# Reviewing a nanobody against a bacterial KaiB domain-containing protein

A histidine on a loop is the landmark of this site on the target, a bacterial KaiB domain-containing protein. Beside it lie a strand and a helix that mixes hydrophobic and charged side chains. The binder is a 126-residue nanobody.

Target sequence: MENVESYEPVQALASNDHWEFKLYVAGHTDRSIKAFENLKKVCEEYLREQYNIEVIDLLENPQIAKQDQIIALPTLVRKLPTPFKKIIGDLSNKEKILVGLEIHKVYTNQGGDQL

Starting binder sequence: EVQLVESGGGVVQPGGSLRLSCAASGFTLSVYAMYWYRQAAGIERELIASIIGERTTEYVDSVKGRFTISRDNSENTMYLQMNSLRAEDTGLYYCARLVDSDDDDDDDESKREYYWGQGTLVTVSS

Structure prediction before any mutation:
Amino acid sequence: MENVESYEPVQALASNDHWEFKLYVAGHTDRSIKAFENLKKVCEEYLREQYNIEVIDLLENPQIAKQDQIIALPTLVRKLPTPFKKIIGDLSNKEKILVGLEIHKVYTNQGGDQL
Amino acid sequence: EVQLVESGGGVVQPGGSLRLSCAASGFTLSVYAMYWYRQAAGIERELIASIIGERTTEYVDSVKGRFTISRDNSENTMYLQMNSLRAEDTGLYYCARLVDSDDDDDDDESKREYYWGQGTLVTVSS
């Protein structure tokens, strides 16, 4: 059997101690809502209790867009673990989230893509 | 099965207060954006408040500063605290959650659907 895979459950992914995310939005648009819900679902499935999501509404604090160099919305930034990772959009592609935040690497530990 | 049940409506004098509750079952409330809508007679339902995450809220101008949306995740329940009520706040109040769509079919975004409760009636009269 080539790929290991579904036998390496979310527990292997929990080896990282703490994940920290900032989700930048401009109000409660459909895309911003989708981004939050999609991120929350991934975090609950793979990172249970080992994560924090801060939602930053740039309509209420527009100066933060310049300070944090946010040029498109919604934007997700992973602050922990370092280095920072950034994903723009509504986060509708679960595989893109897992790969882009490197949750996929931990999940596929030692050589098989699974799940 | 997703269910939403509103409660807490009633008759109140102008300037009074009410607290509405929305008990959710069939899903974990904290995962989803949640909404309050209201409907006065002869008018389409109006979005009045929304919440994502713990504290990210939006309000329509007519209720801003008077209404507060919140949630209690341990009870899987959302609330709407309504202060300084006015006659124009009279209506049927609904909580709502967006129905999940299969986003592999993004061309269907115009078909956005909500789960609704039955509504709870608020009457503001002197």

Numbering runs sequentially along each chain and follows no antibody convention. At the start, the binder's CDR2 meets target His28 and Val55, while CDR1 and CDR3 face the target helix between Asp30 and Lys41. All structures and binding outcomes here are computed predictions, with no measurements behind them. Each trial makes one replacement in the working design, the best binder up to that point.

## 1. Asp100Tyr

Scoring Asp100Tyr suggests poorer binding to the target, so the starting design stays. In CDR3, Asp100 forms a salt bridge with target Lys41 while lying near the like-charged Glu37. Tyrosine yields no reliable model of the complex. Losing the salt bridge, or adding a bulky ring, may cost more than relieving the repulsion gains.

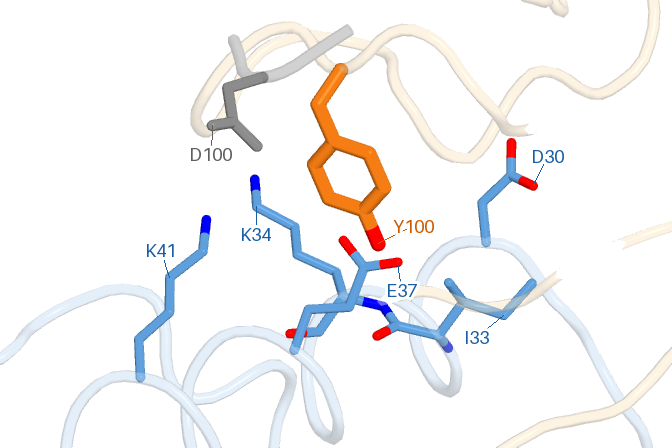
Asp100Tyr is shown with target Lys34, Glu37 and Lys41, with the old side chain gray, the new one orange and target residues blue. The close-ups each come from a single predicted structure, whose polar contacts are dashed; some don't hold up in repeat predictions, and the text doesn't count them.

## 2. Thr57Asn

Carrying Thr57Asn, the binder is predicted to bind more weakly than the working design, and threonine stays. This CDR2 residue only grazes target His28 and Glu60, and the asparagine variant cannot be placed with confidence. The contacts do not explain the loss.

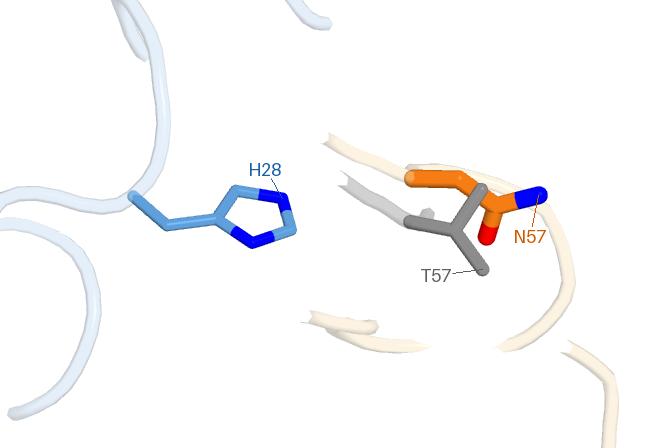
Thr57Asn is shown with target His28.

## 3. Thr56Ser

With Thr56Ser, predicted binding improves greatly over the working design, and the replacement is carried forward. Thr56 in CDR2 rests against target His28 and Val55 and hydrogen-bonds to the histidine through its backbone. Serine keeps the backbone bond and the Val55 contact while adding a side-chain hydrogen bond to His28. Shedding threonine's methyl group probably lets the hydroxyl turn toward the histidine.

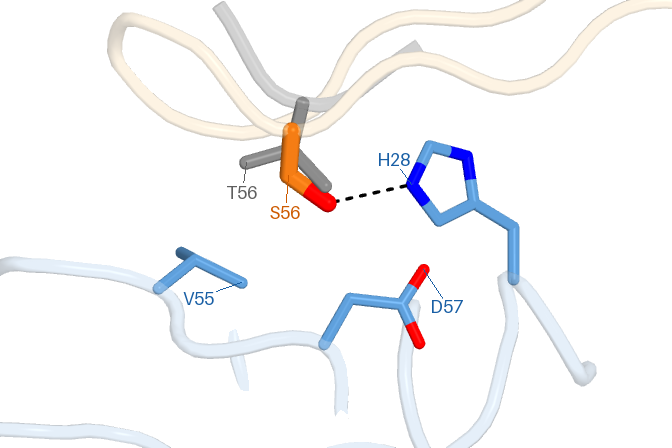
Thr56Ser appears with target His28, Val55 and Asp57.

## 4. Glu58Gln

Evaluating Glu58Gln suggests better binding, and glutamine joins Ser56 in the working design. Glu58 in CDR2 lies against target Gly27 and His28 and hydrogen-bonds to the His28 backbone, but its charge sits close to target Asp57. Glutamine retains the bond and the packing with His28, though not the Gly27 contact. The likely benefit is that a neutral amide preserves the polar interaction without repelling the aspartate.

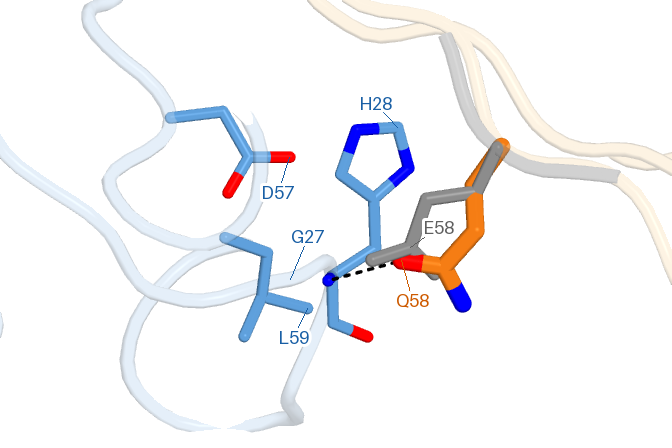
Glu58Gln is drawn with target Gly27, His28 and Asp57.

## 5. Ile52Trp

Carrying Ile52Trp, the binder forms a far weaker modelled interaction than the working design, which keeps isoleucine. Ile52 in CDR2 nestles among target His28, Ile33, Phe36 and Val55, where loop, helix and strand meet. No dependable binding arrangement emerges for tryptophan. Although it is also hydrophobic, its rigid double ring is probably too large for this space.

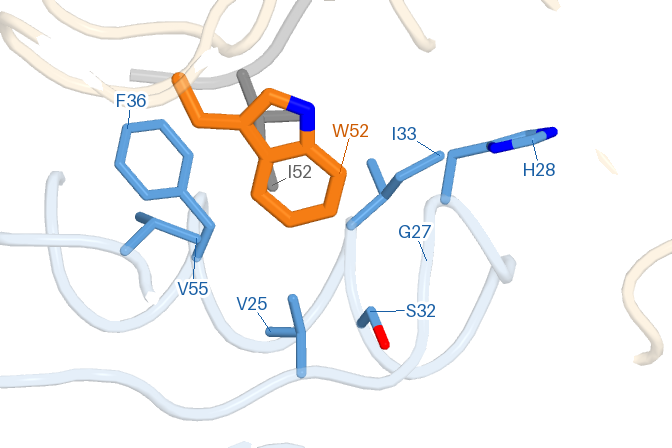
Ile52Trp is shown among target His28, Ile33, Phe36 and Val55.

## 6. Ser56Tyr

With Ser56Tyr, computed binding deteriorates sharply, so serine remains. Tyrosine keeps the backbone hydrogen bond to target His28, spreads across Val25, Gly27, His28, Val55 and Asp57, and hydrogen-bonds to Asp57 and the Gly27 backbone. However, serine's side-chain bond to His28 disappears. Binder Ile52 also loses contact with target Val55, as does binder Asp107 with target Arg31. The large ring may disturb the seating of CDR2 in a way its new contacts cannot repay.

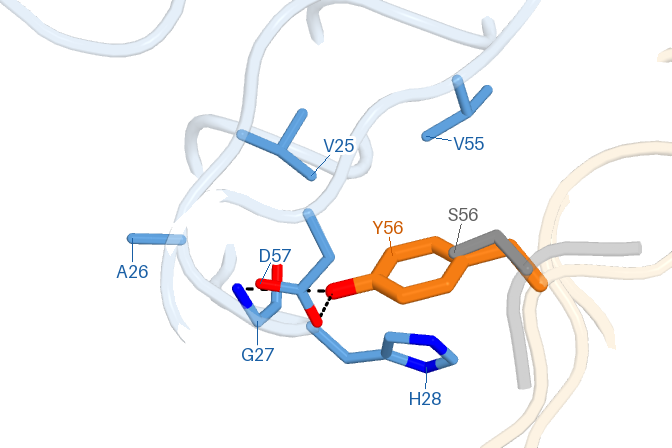
Ser56Tyr appears with target Val25, Gly27, His28, Val55 and Asp57.

## 7. Ile52Glu

Scoring Ile52Glu suggests much poorer binding, and isoleucine again stays. The variant gives no trustworthy complex to compare with isoleucine's packing against target His28, Ile33, Phe36 and Val55. Burying a carboxylate in this largely nonpolar patch is likely to be costly. Together with the tryptophan result, this suggests that both size and hydrophobicity matter here.

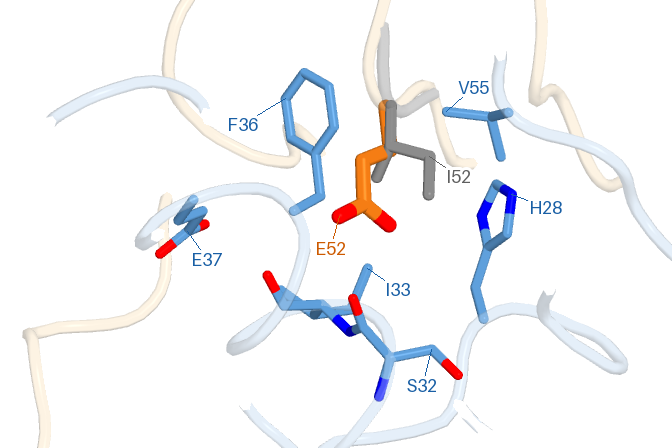
Ile52Glu is laid onto the earlier design's pose, with target His28, Ile33, Phe36 and Val55.

## 8. Asp108His

Carrying Asp108His, the binder has a predicted interaction that roughly matches that of the working design, and the replacement is not adopted. Asp108 in CDR3 only brushes target Asp30, and histidine finds no lasting partner. Binder Asp107 loses its contact with target Arg31, so neither that contact nor position 108 appears to contribute much.

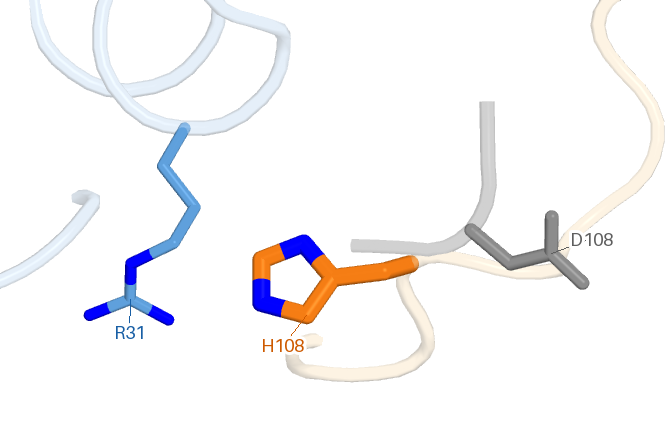
Asp108His is drawn with target Arg31.

## 9. Val31Gly

With Val31Gly, modelled binding falls below that of the working design, so valine is retained. Val31 in CDR1 leans on target Lys40 and Lys41, whose long hydrocarbon stems offer a packing surface. Glycine merely skims target Phe36, Glu37 and Lys40, and binder Asp107 again parts from target Arg31. Lost packing against the lysines, perhaps with added loop flexibility, is the likely cause.

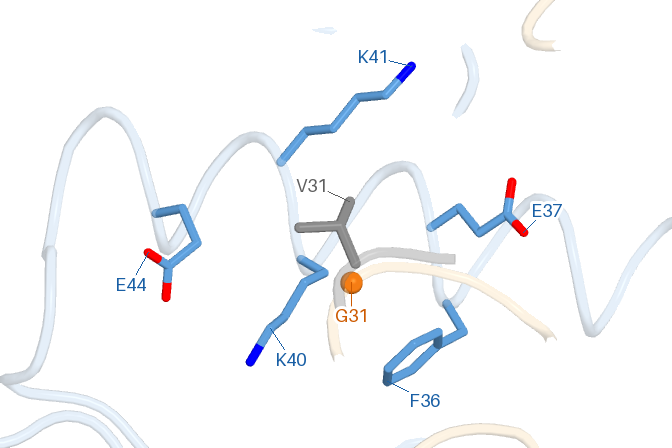
Val31Gly is shown with target Phe36, Glu37, Lys40 and Lys41.

## 10. Gln58Leu

The calculation for Gln58Leu suggests far poorer binding, and glutamine stays. Leucine still touches target His28, but its side chain cannot make glutamine's hydrogen bond to that residue's backbone. Binder Asp107 also leaves target Arg31. Since both glutamate and glutamine make the bond, removing the charge at position 58 seems to help only when hydrogen bonding survives.

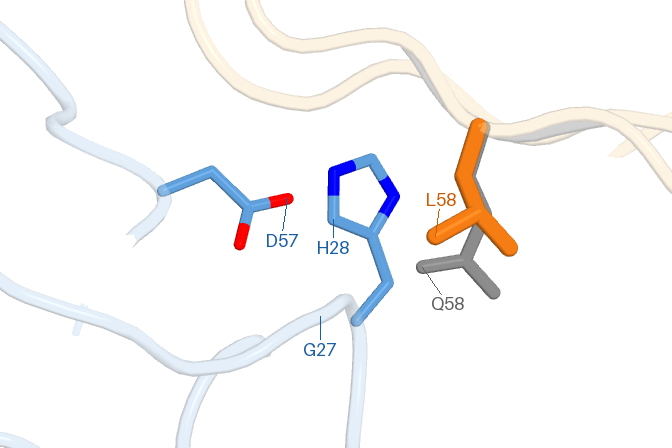
Gln58Leu appears with target Gly27, His28 and Asp57.

## 11. Arg112Tyr

Carrying Arg112Tyr, the binder is expected to hold the target more weakly than the working design, which keeps arginine. Arg112 in CDR3 lies against target Asp30 and forms a salt bridge with it. Tyrosine preserves the packing but offers a neutral hydrogen bond, and the contact of binder Asp107 with target Arg31 lapses. That bond appears to be an incomplete substitute for the charge pair.

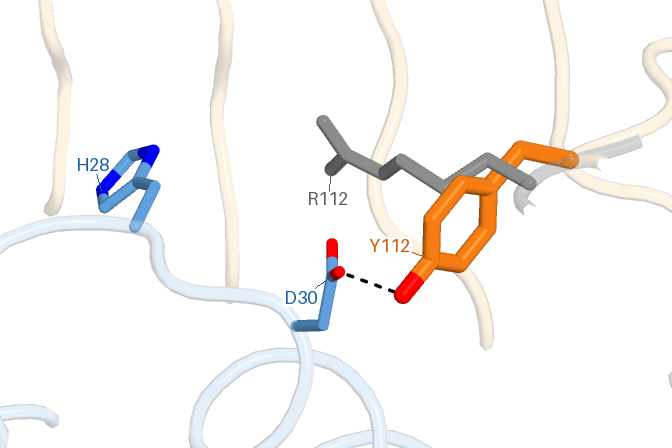
Arg112Tyr is drawn with target His28 and Asp30.

## 12. Tyr32Thr

With Tyr32Thr, predicted binding deteriorates greatly, so tyrosine remains. The Tyr32 ring in CDR1 rests on target Glu37 and Lys41, whereas threonine makes only glancing contact with target Phe36. The effects spread: binder Val31 loses target Lys41, binder Asp100 is no longer near target Glu37, and binder Asp107 loses target Arg31, while binder Tyr35 gains packing against target Ile33. This suggests that the ring helps set how the binder sits along the helix.

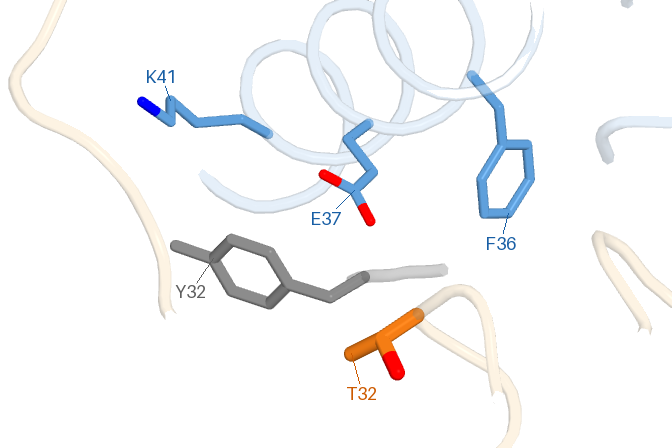
Tyr32Thr is shown with target Phe36, Glu37 and Lys41.

## 13. Glu109Arg

Scoring Glu109Arg suggests essentially unchanged binding, and the working design keeps glutamate. Glu109 in CDR3 sits near the like-charged target Asp30, and arginine turns that pairing into a salt bridge. Meanwhile, binder Ile52 loses contact with target Ile33. The changes may cancel, or another salt bridge may add little where binder Arg112 already pairs with the aspartate.

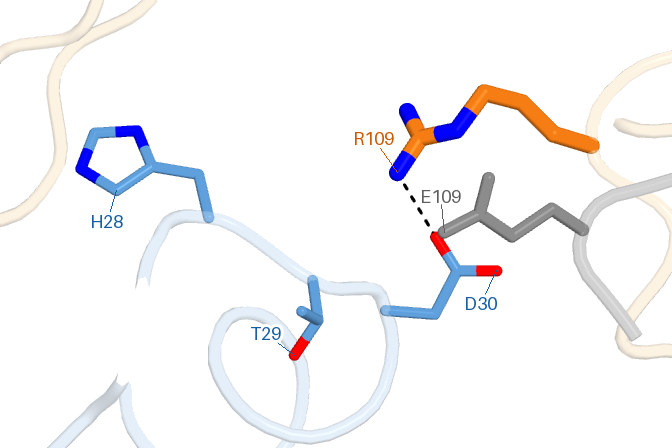
Glu109Arg appears with target His28, Thr29 and Asp30.

## 14. Tyr35Phe

Carrying Tyr35Phe, the binder forms a stronger computed interaction than the working design, and the replacement is kept. Tyr35 in CDR1 hardly reaches target Ile33, but phenylalanine settles against it. Leu98 in the binder's CDR3 now does so too, while binder Asp107 loses target Arg31. Removing the polar hydroxyl plausibly lets a hydrophobic cluster close around the target's isoleucine.

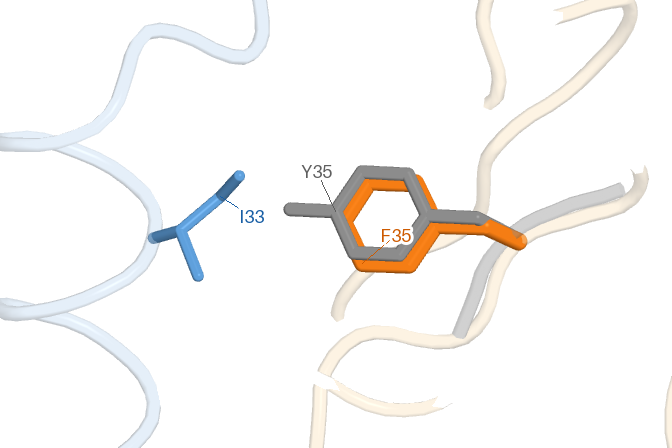
Tyr35Phe is drawn with target Ile33.

## 15. Arg112Leu

With Arg112Leu, predicted binding declines relative to the working design, and arginine stays. Leucine cannot form the salt bridge to target Asp30 and scarcely contacts it, and binder Leu98 loses its packing against target Ile33. Both uncharged replacements at position 112 fare worse, which points to a role for arginine's charge and reach.

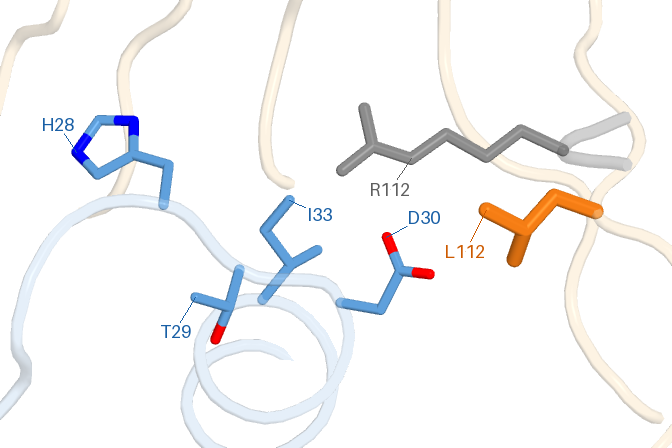
Arg112Leu is shown with target His28, Asp30 and Ile33.

## The final design and what the target wants

The best design overall is Thr56Ser + Glu58Gln + Tyr35Phe. It is predicted to bind far better than the starting design, and its interface is modelled with confidence.

Final binder sequence: EVQLVESGGGVVQPGGSLRLSCAASGFTLSVYAMFWYRQAAGIERELIASIIGERSTQYVDSVKGRFTISRDNSENTMYLQMNSLRAEDTGLYYCARLVDSDDDDDDDESKREYYWGQGTLVTVSS

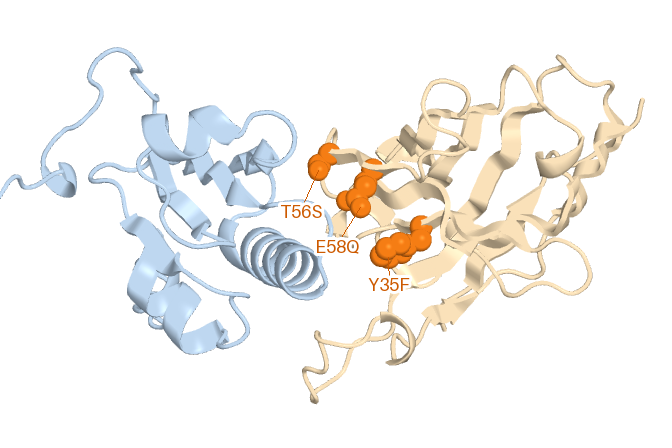
The whole final complex shows the target in pale blue and the binder in pale orange, with the side chains changed by Thr56Ser + Glu58Gln + Tyr35Phe as orange spheres.

Around target His28, the predictions favor neutral hydrogen-bonding side chains in CDR2: a small serine at binder position 56 and glutamine at 58. Binder Ser50 also bonds to the histidine, though no trial tests it. Threonine is preferred to asparagine at 57, for reasons that remain unclear.

On the target's hydrophobic patch of Ile33, Phe36 and Val55, they favor well-fitted nonpolar residues, namely binder Ile52 and Phe35, with the untested Leu98 alongside. Along the charged part of the helix, they favor packing from binder Val31 and the Tyr32 ring, together with complementary charges: binder Asp100 for target Lys41, and binder Arg112 for target Asp30. Binder positions 108 and 109 tolerate the replacements tried without gaining from them.

The predictions argue against bulky rings at binder positions 52 and 56, a negative charge at 52 or 58, a purely hydrophobic side chain at 58, trimming the side chains at 31 and 32, and giving up the salt bridges at 100 and 112.